The starting design is a 64-residue minibinder that lays two helices and a loop against its target, a DUF4433 domain-containing protein from Hyphomicrobiales.

Target sequence: MPIPAQPKIYHIVHVDNLASIVKDGFLWPDAVMVKRQGAAVIGNNEIKMDRLHLPVDCHPGTCVGDYVPFYLCPRSVMLYVISKRNNPNVPYRDGQGPVVHLMADMREVVEWASRIERKWAFTDINAANRAADFYDDLARLDQLNWDAITTRQWMSCRDHKMAEFLMHEGFPWKLIRGIGVQSEKIGARAMAAFGANTHRPPVRVKREWYY

Starting binder: MTNEEFQKKFEFLKELREKYGVEDVISLEEFIFFMDSKDPLDFEEIEEFYLKRLEKYKKKIKKQ

Predicted structure:
């Protein structure tokens, strides 16, 4: 499978968390977010706590939970779990509708990170898996299963769809280039969260990014 | 799947971890996803997947 010419990375959050991201100017890693009061939680806190102790092989002394994580596709595995509303290990029950996709351009992000010597990595499978390979070189994008990442029918390749991009310490808001939402109602709420901020990425209804 | 079915498979995963001595070759996130899919893994498929990941892990640590 050919590597996409312009690979994108996607971070999902509840729309109610967007205002604080815009105000702070950054998306924060789990190490920061697990201590915050009032943030809407859409995932599993035990998974987040585990990540705080898992090493990132190509950056010794750092842990997966110190990085802001992105999937390499919209319509992620975790979004599927959220859309079903019935997993006993995911207490969030409001479904995928309030969840927005924050999109960035992987090559632009890496160019920025390199300029300021910010650590980054990507993985070939879920970053919490001990068998994950960690790469800090875009020449290794051919190690990923791009068929699995891009397919809508992922049942036979579920493990490789969970590949991640990781940014150490924080991910700047200014590098978010688009926001995908399921509905116009949530799109309006996302736009309202920008306030007076001068960085206002396009907000688009992207129903094909949802289950 | 029912909570009972989930717990039986989760206990099976714990048994695999004890048997082979390596944790997290199926992460909690992956396990949750696999069991909530349209085609959840049965016991044989869980072990087959576990062994595939264990072999990947062994290759990874040999390179180190």

The binder's second helix sits against target residues including Ile47, Arg51 and Met162. The loop leading into it runs along the target's Asn126 to Arg130, and the third helix meets the target's Asp57, Asp124, Asp133 and Asp159. Nothing here has been assayed: all structures and effects on binding are model predictions.

Q: What is the predicted net effect of the binder change K60F?

A: A large loss. Lys60, on the third helix, forms a salt bridge with the target's Asp57 and hydrogen bonds to the backbone of Arg130 and Ala132. Phenylalanine offers neither a charge nor a side-chain donor, which probably explains why the model cannot place this mutant reliably.

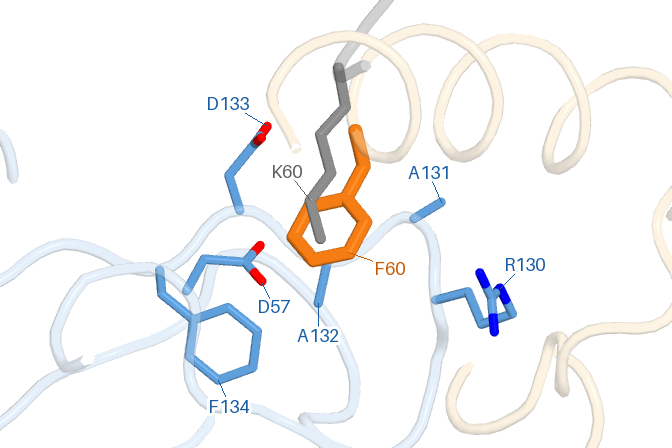
K60F overlaid on the earlier pose near Asp57, Arg130 and Ala132, with the old side chain gray, the new one orange and target residues blue. Here and below, any dashes link polar atoms that lie close in one sampled model; only those that persist from model to model count as bonds in the text.

Q: Is D24N predicted to bind tighter, looser or the same?

A: Tighter, making this the best design so far. Both old and new loop residues rest against the target's Arg130 and share a backbone hydrogen bond with it. The change removes a negative charge while keeping the shape, but the contacts do not explain the gain.

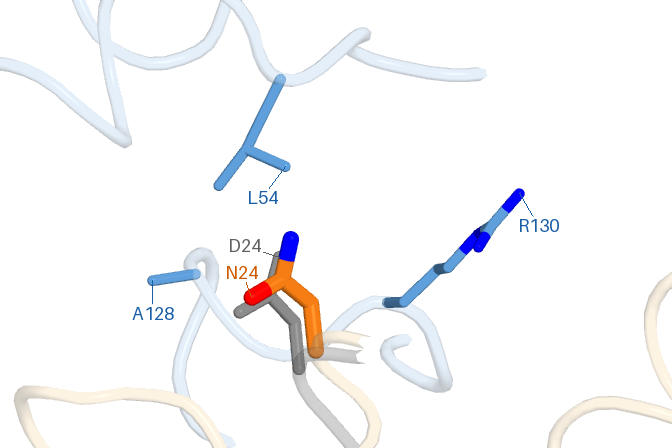
D24N beside the target's Leu54, Ala128 and Arg130.

Q: Where does E29V stand against the best design so far?

A: Far behind in predicted binding, with no dependable placement. Glu29, on the second helix, pairs with the target's Arg51, hydrogen bonds to Tyr71 and Asn126, and lies against Ile47 and Met162. Valine removes a possible repulsion from the target's Glu164, but losing those polar links seems to cost much more.

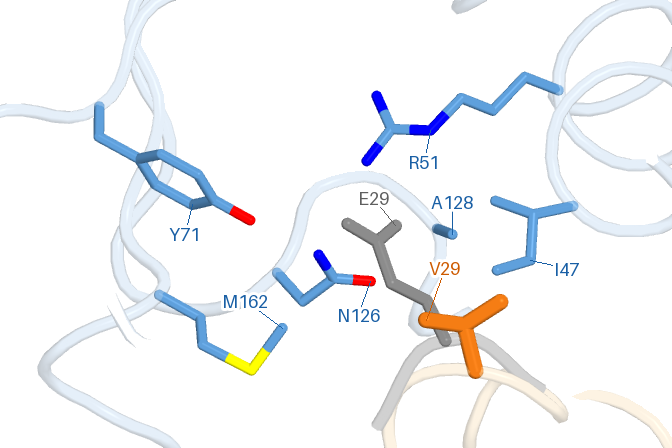
E29V overlaid on the earlier pose, with the target's Arg51, Tyr71 and Asn126.

Q: After E29S, E30Q and F34R, how well is the binder expected to bind?

A: Much less well, and its position is uncertain. Serine is probably too short to replace Glu29's links. Glu30 had hydrogen bonded to the target's Asn129, and Phe34 had leaned on Arg158, where another arginine might be repelled. The three effects cannot be separated.

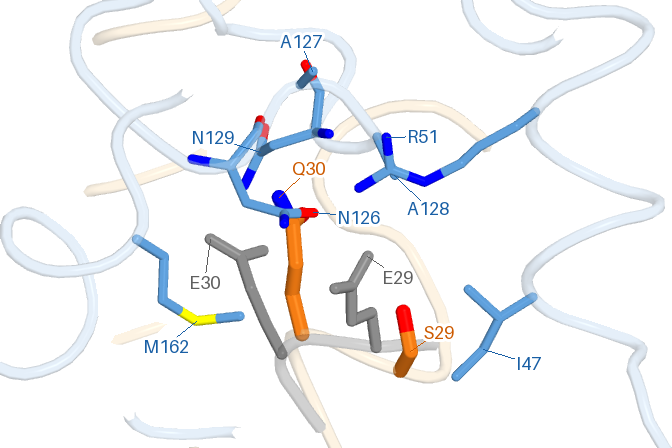
E29S and E30Q overlaid on the earlier pose near the target's Arg51, Asn126 and Asn129.

Q: What net effect do L28H and Q64M have?

A: Essentially none on predicted binding, so neither is kept. Leu28, on the second helix, sits against the target's Glu46 and Ile47, which histidine only grazes. At the binder's tail, methionine makes fuller contact with the target's Asp57 than glutamine does. These shifts may cancel, or both may be minor.

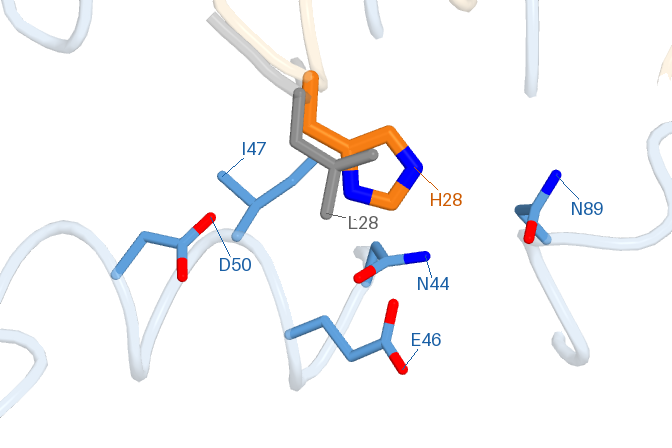
L28H beside the target's Glu46, Ile47 and Asp50.

Q: What is the verdict on E29I, D39W and K60Y?

A: Far looser, the model predicts, and it finds no convincing arrangement. The salt bridges from binder positions 29 and 60 both become impossible, a plausible cause. Tryptophan's effect in place of Asp39, a loop residue that only brushes the target's Arg158, is unknown.

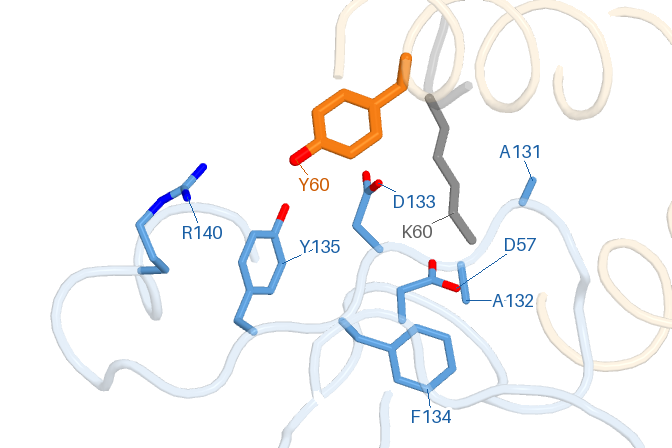
K60Y overlaid on the earlier pose near the target's Asp57, Ala132 and Asp133.

Q: How does K60W compare with the best design so far?

A: It falls far behind in the prediction. Tryptophan hydrogen bonds to the target's Asp133 and Ala131 backbone, but lysine's links to Asp57, Arg130 and Ala132 disappear. Elsewhere, the binder's Lys14 and Arg17 gain salt bridges to the target's Glu46 and Asp50, while its Val25 and Ser37 lose hydrogen bonds. The interface appears to shift, and the new contacts do not compensate.

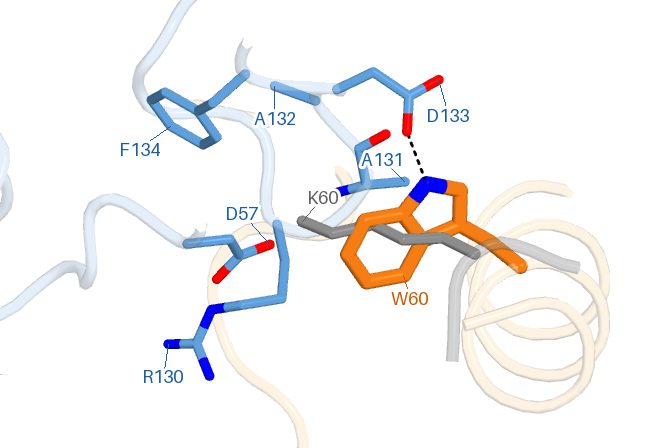
K60W with the target's Asp57, Ala131 and Asp133.

Q: How well should the binder do with N24S and D36E?

A: Probably much less well than before. Ser24 keeps the backbone hydrogen bond to the target's Arg130 but no longer nestles against it, and the binder's Ile32 leaves the target's Asn89. Yet on the second helix, where Asp36 simply touches the target's Asn87, glutamate adds hydrogen bonds and a salt bridge to Lys84. The contacts do not readily explain so large a drop.

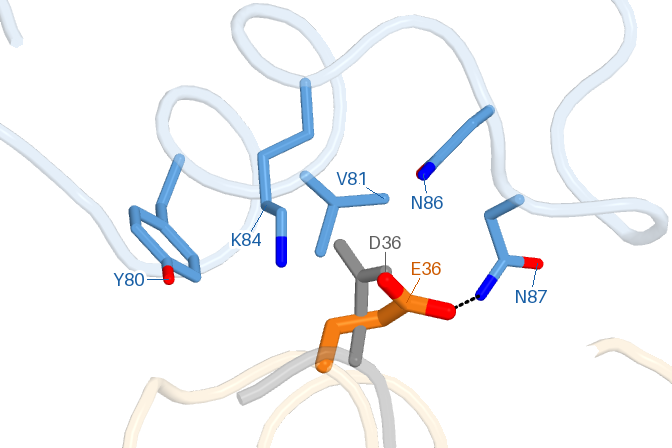
D36E near the target's Tyr80, Lys84 and Asn87.

Q: What is the net result of V25A, E30Q and D39K?

A: A large predicted loss in binding, with no trustworthy pose. The binder's Val25 hydrogen bonds to the target's Asn129 through its backbone, which alanine could also do. Glutamine neutralizes Glu30, another partner of Asn129, and lysine reverses the charge at position 39, near the target's Arg158. No single cause stands out.

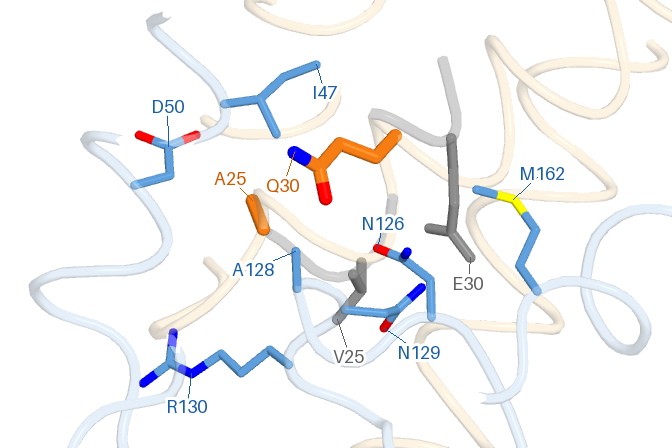
E30Q and V25A overlaid on the earlier pose around the target's Asn126, Asn129 and Arg130.

Q: Tighter, looser or the same for E30M, F33L and R53M?

A: About the same by prediction, so the changes are dropped. Met30 gives up the hydrogen bond to the target's Asn129 but lies against Asp159 and Met162. Leu33 hardly reaches the target's Val77, which phenylalanine contacts, and Met53 loses arginine's salt bridge to Asp159. None of these original side chains looks indispensable.

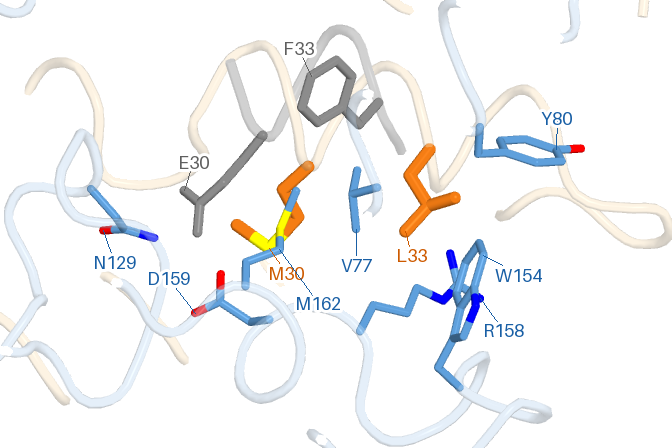
F33L and E30M among the target's Val77, Asn129, Asp159 and Met162.

Q: Where do V25Q and D36N leave the binder?

A: Far behind the best design so far in modelled binding, and not reliably docked. Glutamine might unsettle the loop where Val25 meets the target's Asn129, while asparagine removes Asp36's charge beside the target's Asn87. Either could be responsible.

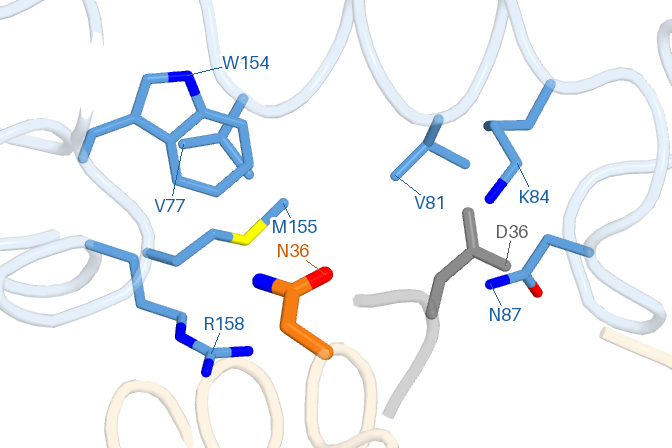
D36N overlaid on the earlier pose near the target's Lys84 and Asn87.

Q: After N3D, E30D and D36N, how well does it bind?

A: Probably much less well, and the model settles on no clear pose. The binder's Asn3, on the first helix, only skims the target's Pro88. Aspartate shortens position 30's reach toward the target's Asn129 and Met162. D36N recurs, but without a test on its own it cannot take the blame.

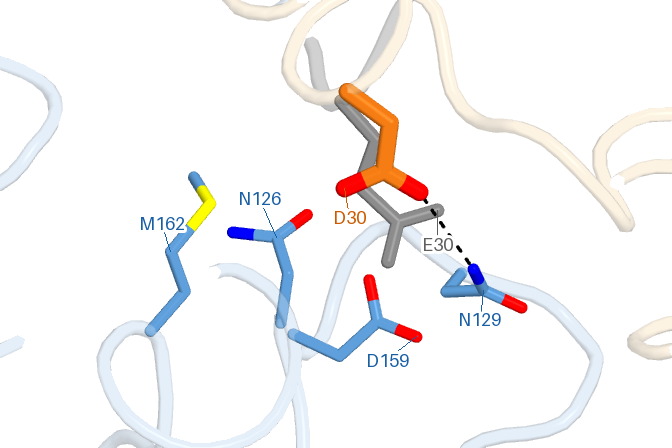
E30D with the target's Asn126, Asn129 and Met162.

Q: What net effect follows from D36S, K56N and Y57G?

A: A large loss in computed binding, with the placement in doubt. The binder's Lys56 bridges the target's Asp124 and Asp133, which neutral asparagine cannot do. Glycine removes Tyr57's ring from the target's Arg130 and Ala131 and may loosen the third helix. Serine's contribution near the target's Asn87 is hidden by these other changes.

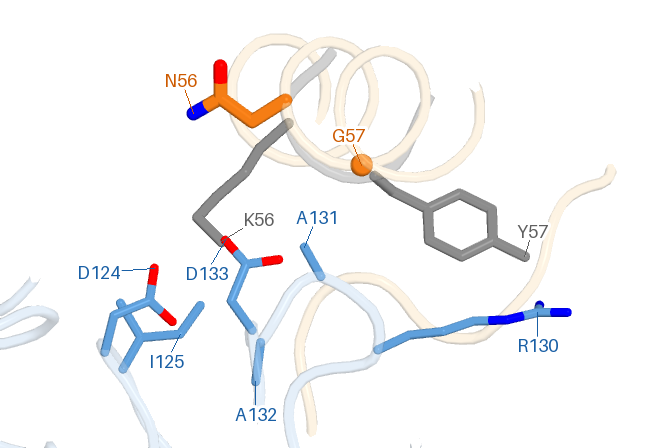
K56N and Y57G overlaid on the earlier pose by the target's Asp124, Arg130 and Asp133.

Q: What is the verdict on Y57M?

A: Much looser in the model, which cannot seat it with confidence. The binder's Tyr57 covers the target's Arg130 and Ala131 and hydrogen bonds to the arginine. Flexible methionine lacks both the flat ring and the hydroxyl, suggesting that hydrophobic bulk alone is insufficient.

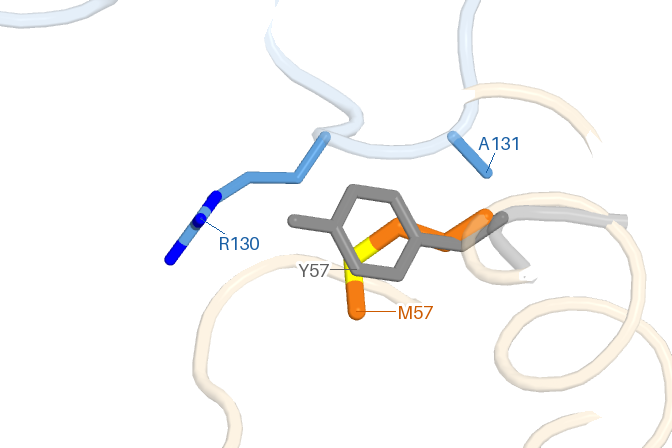
Y57M beside the target's Arg130 and Ala131.

Q: Where does the mutant with F6L, D39L and R53M stand?

A: Roughly level with the best design so far in predicted binding, and it is not kept. On the first helix, position 6 trades the target's Asn89 for Pro88, while position 39 still only grazes Arg158. Met53 loses the salt bridge to the target's Asp159, but the binder's Lys52 picks one up, perhaps compensating.

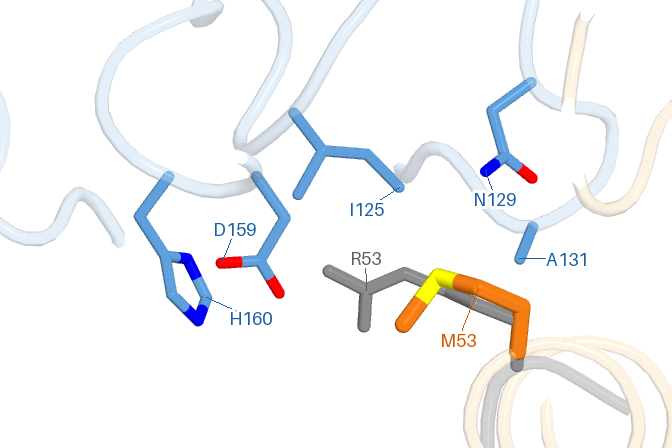
R53M near the target's Ile125, Asn129 and Asp159.

Q: How well does the binder fare with D36S and S37V?

A: Probably better than before, and both changes carry forward. Ser36 hydrogen bonds to the target's Asn87, which aspartate merely touches. In the following loop, Val37 trades serine's hydrogen bond with the target's Arg158 for hydrophobic contact with Trp154, while staying against Met155. Either change could drive the gain. The binder's Tyr57 also loses its hydrogen bond to Arg130, hinting that its ring matters more than its hydroxyl.

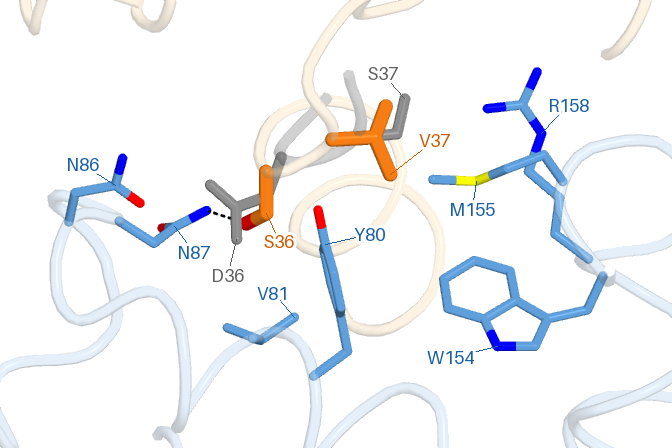
D36S and S37V with the target's Asn87, Trp154 and Met155.

Q: What is the net effect of D39K, F49K and R53N?

A: A predicted gain, and this becomes the best design so far. On the third helix, Lys49 forms a salt bridge with the target's Asp159 where phenylalanine only rests against it. Asn53 gives up arginine's bridge to that same aspartate, so the pairing moves along the helix. Position 39 has no lasting target contact before or after. The gain belongs to the trio, and comes despite the binder's Glu30 now lying near the like-charged Asp159.

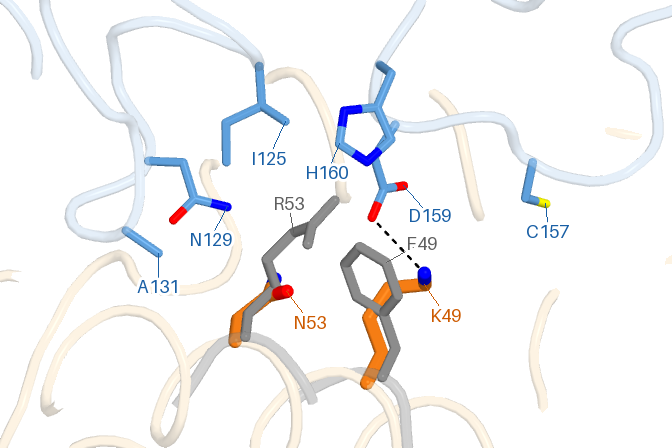
R53N and F49K around the target's Ile125, Asn129 and Asp159.

The overall best design carries D24N, D36S, S37V, D39K, F49K and R53N. It is predicted to bind far better than the start, with a confidently modelled interface.

Final binder: MTNEEFQKKFEFLKELREKYGVENVISLEEFIFFMSVKKPLDFEEIEEKYLKNLEKYKKKIKKQ

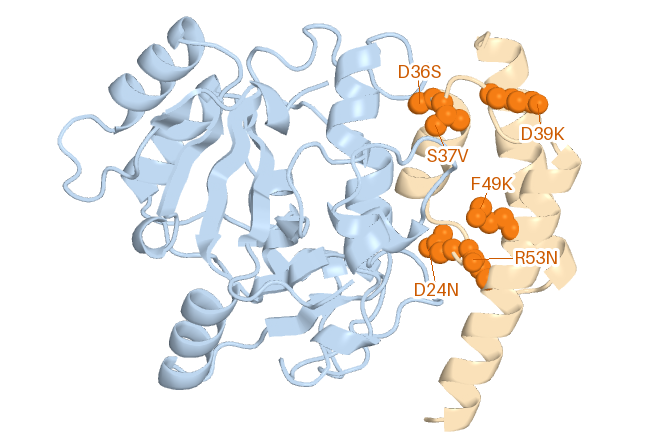
The final complex, with the target pale blue, the binder pale orange and the changed side chains as orange spheres.

For this target, the predictions favor three binder residues whose individual replacement is costly: Glu29 for the target's Arg51, Tyr71 and Asn126, aromatic Tyr57 against Arg130 and Ala131, and Lys60 for Asp57 and the nearby backbone. They also prefer asparagine to aspartate at binder position 24.

With support only from combined changes, they favor Lys56 facing the target's Asp124 and Asp133, Lys49 facing Asp159, and small, polar Ser36 by Asn87, paired with Val37, whose target contacts do not persist in the final model. Binder positions 28, 30, 33 and 53 appear more forgiving. The changes to avoid are hydrophobic replacements for Glu29, aromatic ones for Lys60, and removal of Tyr57's ring.